# Designing a minibinder for TonB

How does a small protein grip a surface that is part grease, part charge and part bare backbone? This site on Sphingobium TonB, an energy transducer, combines an exposed strand edge, hydrophobic side chains and an arginine-rich helix. All structures and binding effects here are model predictions, so experiments might tell a different story.

Target sequence: MRARYLVLCSSLLLSTGVSARQPGDQLTVIASPEKEMTLEKWQSRTATRLTGSIRRAADQNFDRDATGYTRVEFRLDGEGRPQAVSLAQPSSSPAVDSISLRAVKRMGRLTPLPPQIAASSRFEAWIVVASDALERDAMLRRLRTDHRARMMAQADGDRPVLIASR

Starting binder, 69 residues: MKKKKYKEFIWDLLRKDGSEPLIAASMRMYYDGNKWKFVEGKPIFSNLEDDDDEEFIEKLRKFDKEFKK

Co-folded model of the target and the binder:
């Protein structure tokens, strides 16, 4: 009975099992979406990882008066960890720079990636350290404005820089 | 005499070409006189190309009301 049950599965695989274990039947259904990383799950995990990394970096007696913002560039290595971590835009605060670099370097493995994100992607983390909501909002506006200006310069090609002398 | 005890950490993660996906999240920490204490934040998902700055900041201000002040 049990041997028939197990042999039935094996027999179906060995005798008629080629047909019965048609890949589309078992492989497709068993390969559930839960094994695939979705963009939403990846975003949530990555946000949690960076949150924990910043928290750990701040536990090292971060300067309570330090504020500023950074853009941190990085790529993923073959194991899915941040590598080539550098400041694309440093802050005016060594403490903010240090915590930003440390936080990104220590996020751990970010793979598996969802299909929307290539393994060769270059990433940019923006980290804002602010004392209150007004300061935070101003820093975010500047980051986003500068980002849009960079993206527009890329789309327009090599448009000459017209100086703010206007 | 001075003032506020909170530090807010906000990070956005995007691909370098500016395309999605974007992750925006915030965290508050306050200094209790001895060490920094974490006040849990929630991810705020934002798309730089879909949200203008005021819409994004308004999302953060809604989260400010959910965080302990």

The binder lays its first strand along the target's strand edge and its helix against the arginines. Each round changes the baseline, the best design so far. Swapped positions belong to the binder, and the residues they touch belong to the target.

## Round 1

The loop residue K16 forms salt bridges with target E73 and E124 and a backbone hydrogen bond with R122. Does K to L at position 16 give better predicted affinity than the baseline has?

Result: No, about equal, so the baseline stays. Leucine keeps only its packing against R122, suggesting that the salt bridges contribute little here.

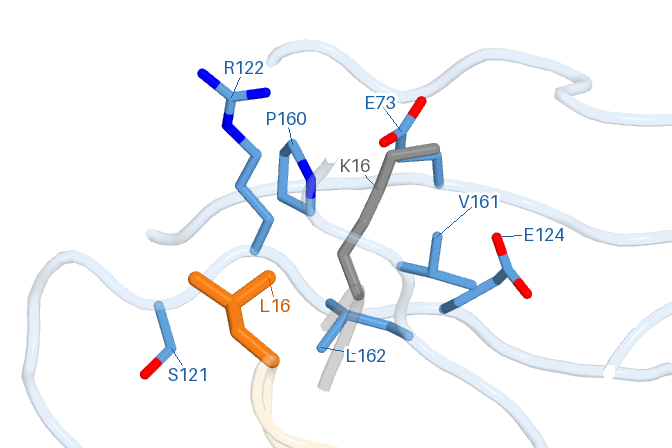
K to L at position 16 near target E73, R122 and E124, with the old side chain gray, the new one orange and target residues blue. Dashes in these pictures mark polar contacts in a single prediction; the description keeps to bonds found in a majority of the models.

## Round 2

The swaps are E to I at position 8 and P to R at position 21. E8, in the first strand, pairs with the backbone of target A130 and forms a salt bridge with R136; the loop residue P21 grazes Q43. Does the model favor or disfavor this pair?

Result: It favors binding, and both swaps enter the baseline. I8 keeps the backbone bond and packs against target D132, while R21 sits near the like-charged R144. Isoleucine's preference for strands may help, but neither swap is tested alone.

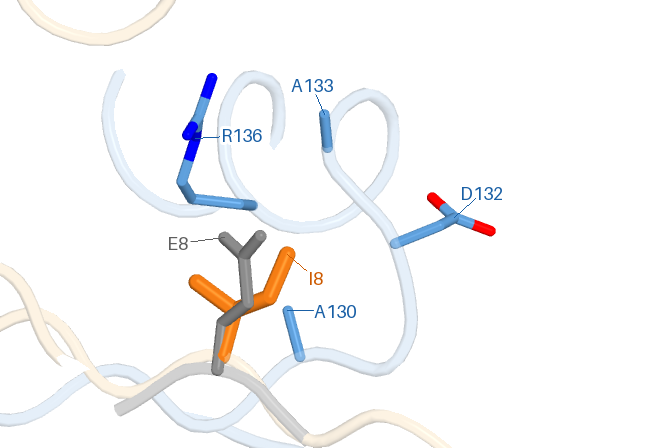
E to I at position 8, with target A130, D132 and R136.

## Round 3

F56, in the binder's helix, rests against target R144. Is F to H at position 56 predicted to strengthen or weaken binding?

Result: Neither, and the baseline stands. Histidine keeps the packing and adds a hydrogen bond to R144, which may merely replace one with water.

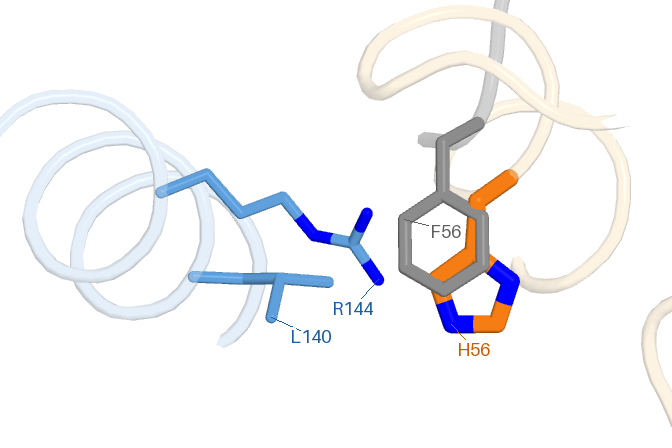
F to H at position 56, with target L140 and R144.

## Round 4

The swaps are K to E at position 5, L to E at position 13 and I to M at position 23. K5 brushes target D65. On the binder's strands, L13 nestles among W42, F74, F123 and A125, and I23 meets Q43, T46 and A47. Is this a predicted improvement?

Result: No, a regression. The model cannot place this binder reliably. Burying a charge at position 13 is a plausible cause, though the other swaps may contribute.

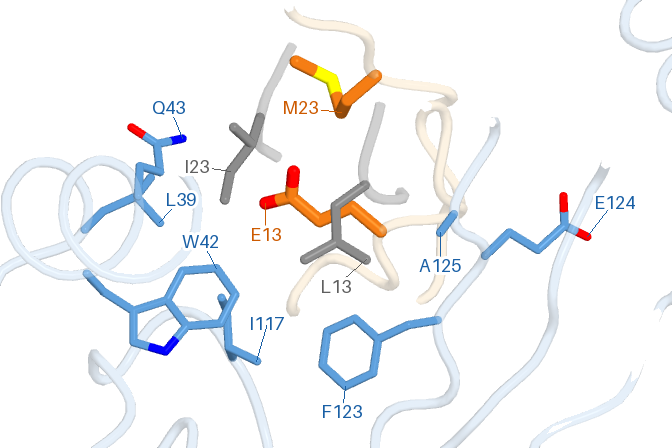
L to E at position 13 and I to M at position 23, overlaid on the earlier pose near target W42, Q43 and F123.

## Round 5

I8 pairs with target A130, and L13 occupies the aromatic pocket. Any predicted penalty from I to D at position 8 with L to Y at position 13?

Result: Yes, a penalty, with no dependable pose. Aspartate is a poor strand former and tyrosine may crowd the pocket, so either could be responsible.

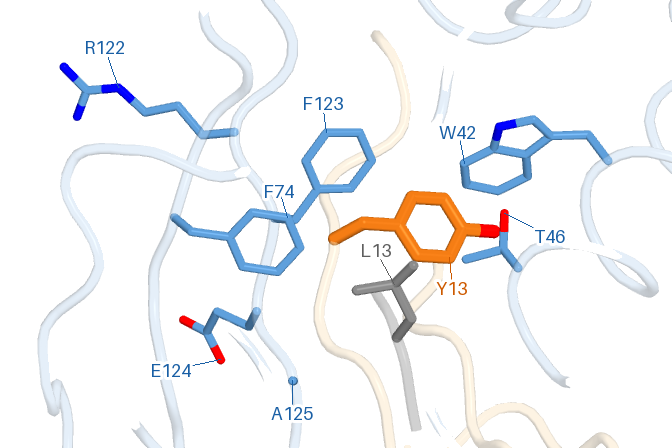
L to Y at position 13, overlaid on the earlier pose near target W42, F74 and F123.

## Round 6

The swaps are K to P at position 16, L to E at position 22 and E to Q at position 54. K16 bonds to the backbone of target R122, the second strand's L22 touches W42, I117 and F123, and the helix's E54 pairs with R141. In which direction does the model push binding?

Result: Downward, and the pose is uncertain. Proline lacks a backbone NH, glutamate suits greasy neighbors poorly, and glutamine cannot form a salt bridge. Any of these might matter.

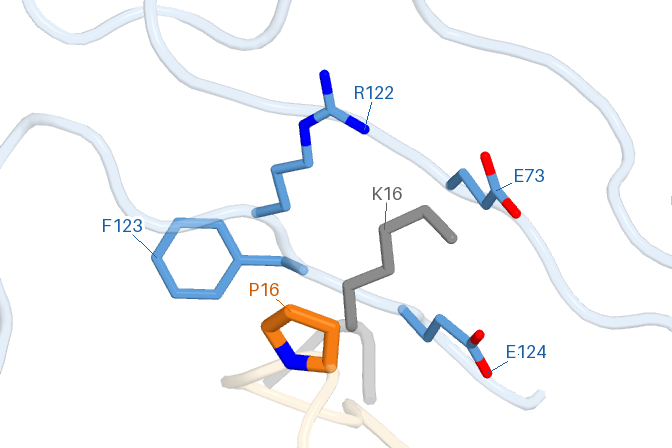
K to P at position 16, overlaid on the earlier pose near target E73, R122 and E124.

## Round 7

L13 sits in its pocket, K16 pairs with target E73, and the loop residue E49 skims M151. Do L to K at position 13, K to Q at position 16 and E to D at position 49 give better predicted affinity?

Result: No, poorer affinity. The binder shifts: K13 only grazes target R122 and M151, Q16 meets Q116, and D49 has no lasting partner. The pocket probably resists a charge, although three swaps blur the cause.

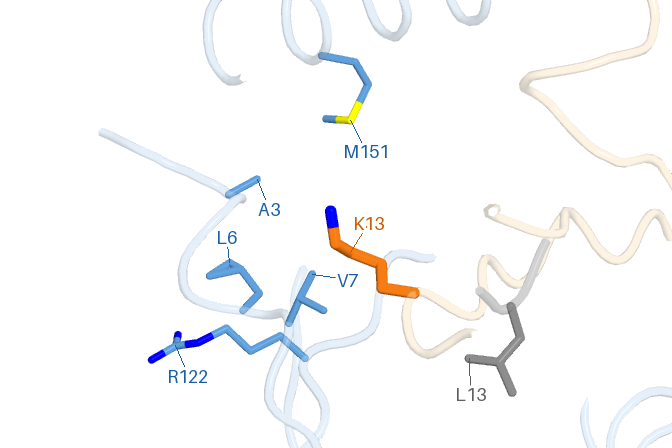
L to K at position 13 near target R122 and M151, with the old binder overlaid on the new pose.

## Round 8

The swaps are F to L at position 9, F to D at position 38 and R to Q at position 61. F9 contacts target I54, F62 and V129, the third strand's F38 covers T51 and R55, and the helix's R61 pairs with D137. Is binding expected to be favored or disfavored?

Result: Disfavored, and no trustworthy pose emerges. Losing two aromatic rings and a salt bridge together plausibly removes too much support.

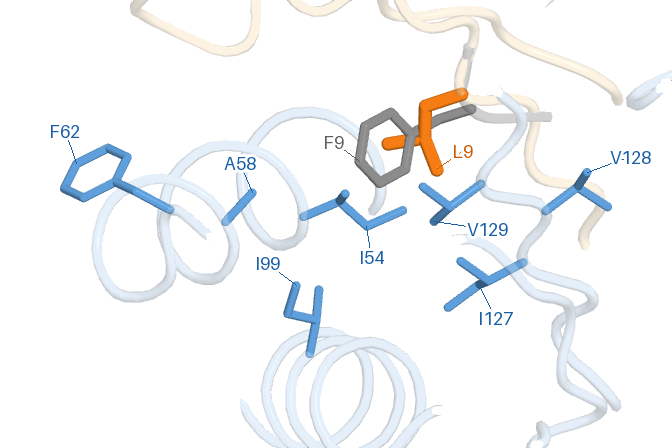
F to L at position 9, with target I54, F62 and V129.

## Round 9

The swaps are W to F at position 11, D to N at position 12 and Y to F at position 31. W11 touches target A47, L50, T51, I54 and I127, D12 pairs with the backbone of W126, and Y31 leans on R64. Is the variant predicted to strengthen or weaken binding?

Result: To strengthen it, and all three join the baseline. F11 leaves target A47 and T51 and reaches A125, N12 adds packing against W126, and F31 still meets R64. The smaller ring at position 11 may fit better, but the gain belongs to the trio.

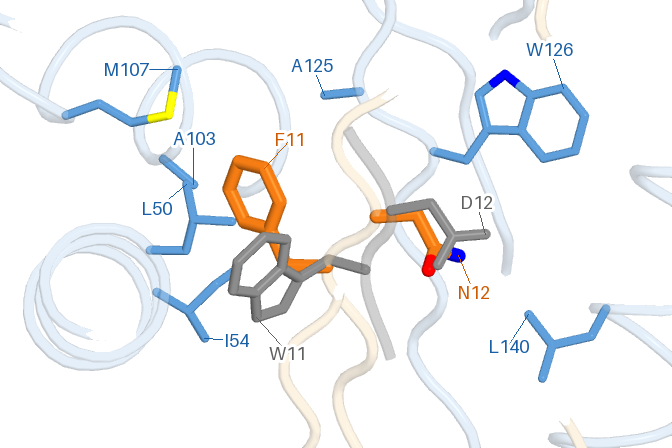
W to F at position 11 and D to N at position 12, with target L50, I54, A125 and W126.

## Round 10

I8 pairs with target A130 and touches D132 and R136, L22 lies against W42 and F123, and the loop residue N47 brushes Q43. Are I to L at position 8, L to V at position 22 and N to A at position 47 a predicted improvement?

Result: No, a large regression. The pose moves, L8 loses the bond to A130, and neither V22 nor A47 holds a steady contact. Binder I10 also loses its backbone bond to target V128, so disrupted strand pairing is a likely contributor.

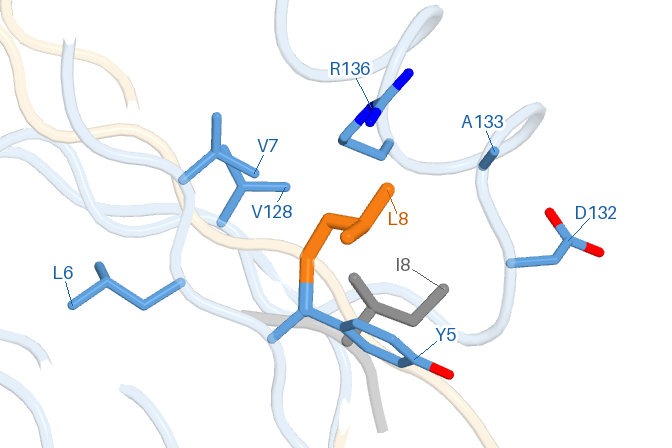
I to L at position 8, with target V128, D132 and R136.

## Round 11

S19, in the loop after the first strand, makes only glancing contact with target H147. Any predicted penalty from S to G at position 19?

Result: None; it is a large bonus, and this becomes the baseline. The G19 backbone hydrogen-bonds to target R144, while binder F11 gains V104 and L22 gains I117. Glycine allows backbone angles that serine disfavors, which may let the loop and nearby strands settle.

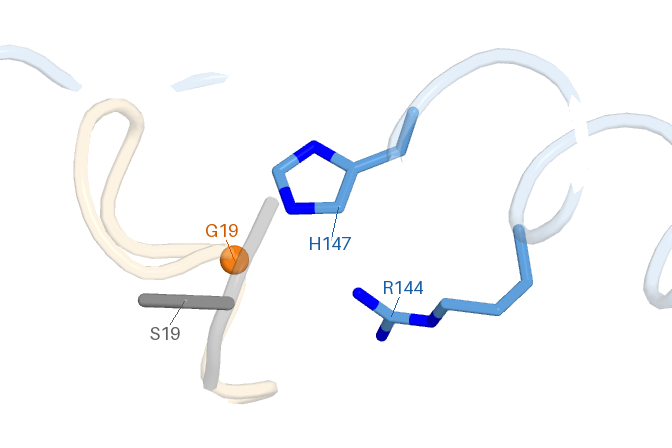
S to G at position 19, with target R144 and H147.

## Round 12

F11 now sits among target L50, I54, A103, V104, M107, A125 and I127. In which direction does F to Y at position 11 push predicted binding?

Result: Sharply downward. Tyrosine hydrogen-bonds to target T51 and the A47 backbone but keeps only L50 and I54 of its old partners. The hydroxyl apparently draws the ring out of the hydrophobic pocket, a loss the new bonds do not repay.

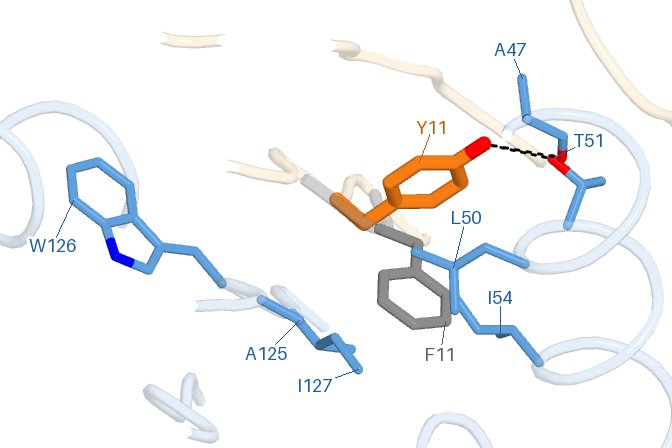
F to Y at position 11, with target A47, L50, T51 and I54.

## Round 13

The swaps are L to I at position 14, K to L at position 16 and I to F at position 57. L14 pairs with target E124 and touches W126, K16 lies against E73 and R122 through E124, and the helix's I57 meets D137 and R141. Is predicted affinity better than the baseline's?

Result: No, far poorer. The swapped residues keep their partners and F57 adds target L140, yet binder F11 loses A103, V104 and A125. The harm may lie in that pocket, away from the swaps.

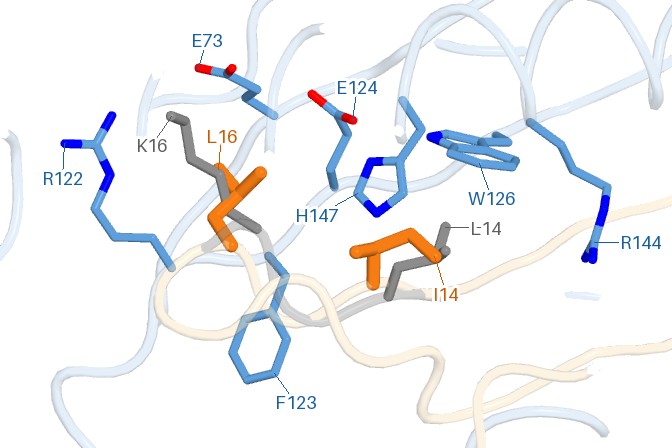
L to I at position 14 and K to L at position 16, with target E73, R122, E124 and W126.

## Round 14

L13 packs against target W42, F74 and F123. Does the model favor or disfavor L to I at position 13?

Result: It strongly disfavors binding. Isoleucine keeps F123 but trades W42 and F74 for L50 and M107. Both side chains are hydrophobic and equal in size, so shape probably decides the fit.

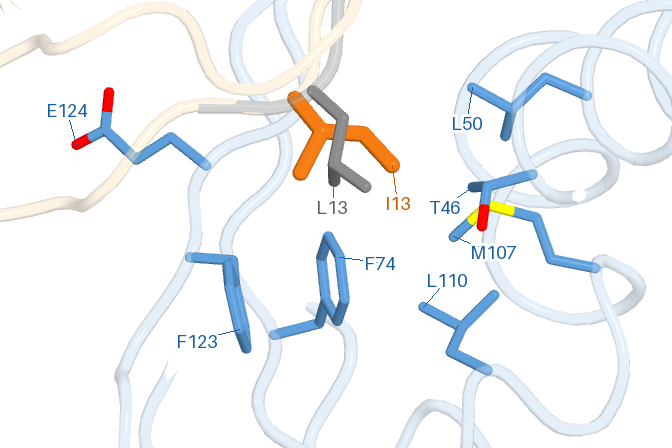
L to I at position 13, with target L50, F74, M107 and F123.

## Round 15

The swaps are D to G at position 51, F to Y at position 56 and L to A at position 60. The loop residue D51 skims target R144 and R148, while F56 meets L140 and the helix's L60 meets R136. Is binding predicted to strengthen or weaken?

Result: To weaken greatly. G51 grazes R148, Y56 keeps L140, and A60 hardly reaches R136. Binder L13 also loses target W42. A less well supported helix could be the cause, but no swap is isolated.

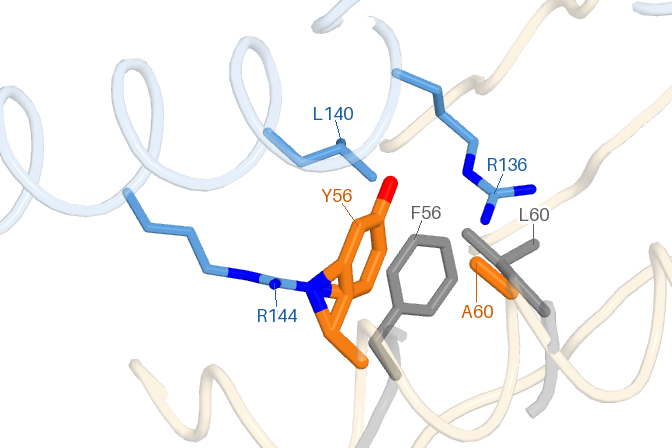
F to Y at position 56 and L to A at position 60, with target R136, L140 and R144.

## Round 16

The only listed interaction of binder R21 is its closeness to another positive charge, target R144. Is R to V at position 21 a predicted improvement?

Result: No, a large regression. Valine finds no lasting partner, and binder F11 loses target A103 and V104. The contacts at position 21 do not explain this; arginine may help shape the loop.

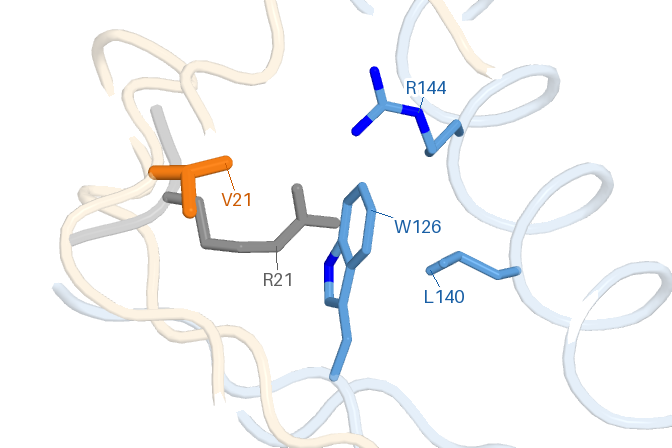
R to V at position 21, with target W126, L140 and R144.

## Round 17

K16 bonds to the backbone of target R122, and I57 touches D137 and R141. Any predicted penalty from K to L at position 16 with I to F at position 57?

Result: Yes, a heavy one. L16 touches only F123, F57 adds L140, and binder F11 again loses target A103, V104 and A125. Round 13's drop therefore does not require the swap at position 14. Leucine at 16 is neutral in round 1, which casts suspicion on F57, though the baseline has since changed.

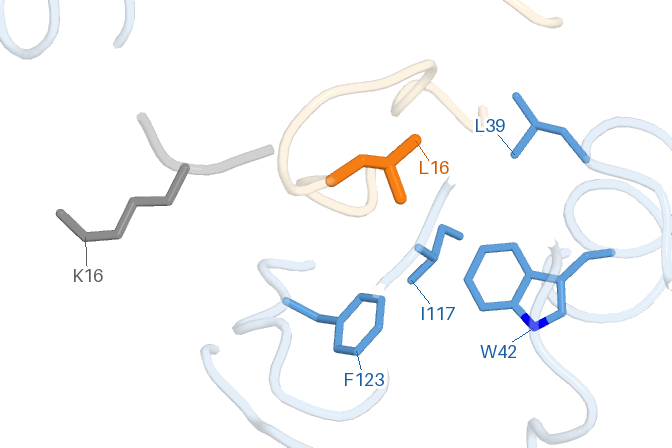
K to L at position 16 near target W42, I117 and F123, with the old binder overlaid on the new pose.

## What this target wants

The best design comes from round 11 and carries I8, F11, N12, G19, R21 and F31. It is predicted to bind far better than the starting binder, with a confidently modelled interface.

Final binder: MKKKKYKIFIFNLLRKDGGERLIAASMRMYFDGNKWKFVEGKPIFSNLEDDDDEEFIEKLRKFDKEFKK

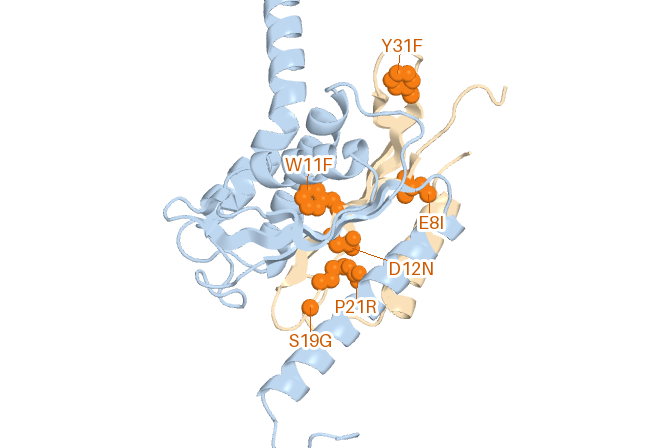
The final complex, with the target pale blue, the binder pale orange and side chains that differ from the start as orange spheres.

The predictions favor an unbroken backbone pairing of binder positions 8, 10, 12 and 14 with target A130, V128, W126 and E124. Between them, hydrophobic side chains carry the interface: phenylalanine at 9, phenylalanine over tyrosine at 11, and leucine over isoleucine at 13. Every replacement tried at 13 fares worse, although only isoleucine is tested alone.

In the following loop, the predictions favor glycine at 19 and arginine over valine at 21. The best design also keeps hydrophobic residues at 22, 23 and 38, and a helix whose D53, E54 and D64 pair with target arginines. The evidence for these is weaker, coming from contacts or combined swaps.

The predictions argue against charges or hydroxyls in the hydrophobic pockets, and against swaps that disturb the strand pairing or unseat binder F11. An added hydrogen bond or a removed like charge does not by itself improve predicted binding.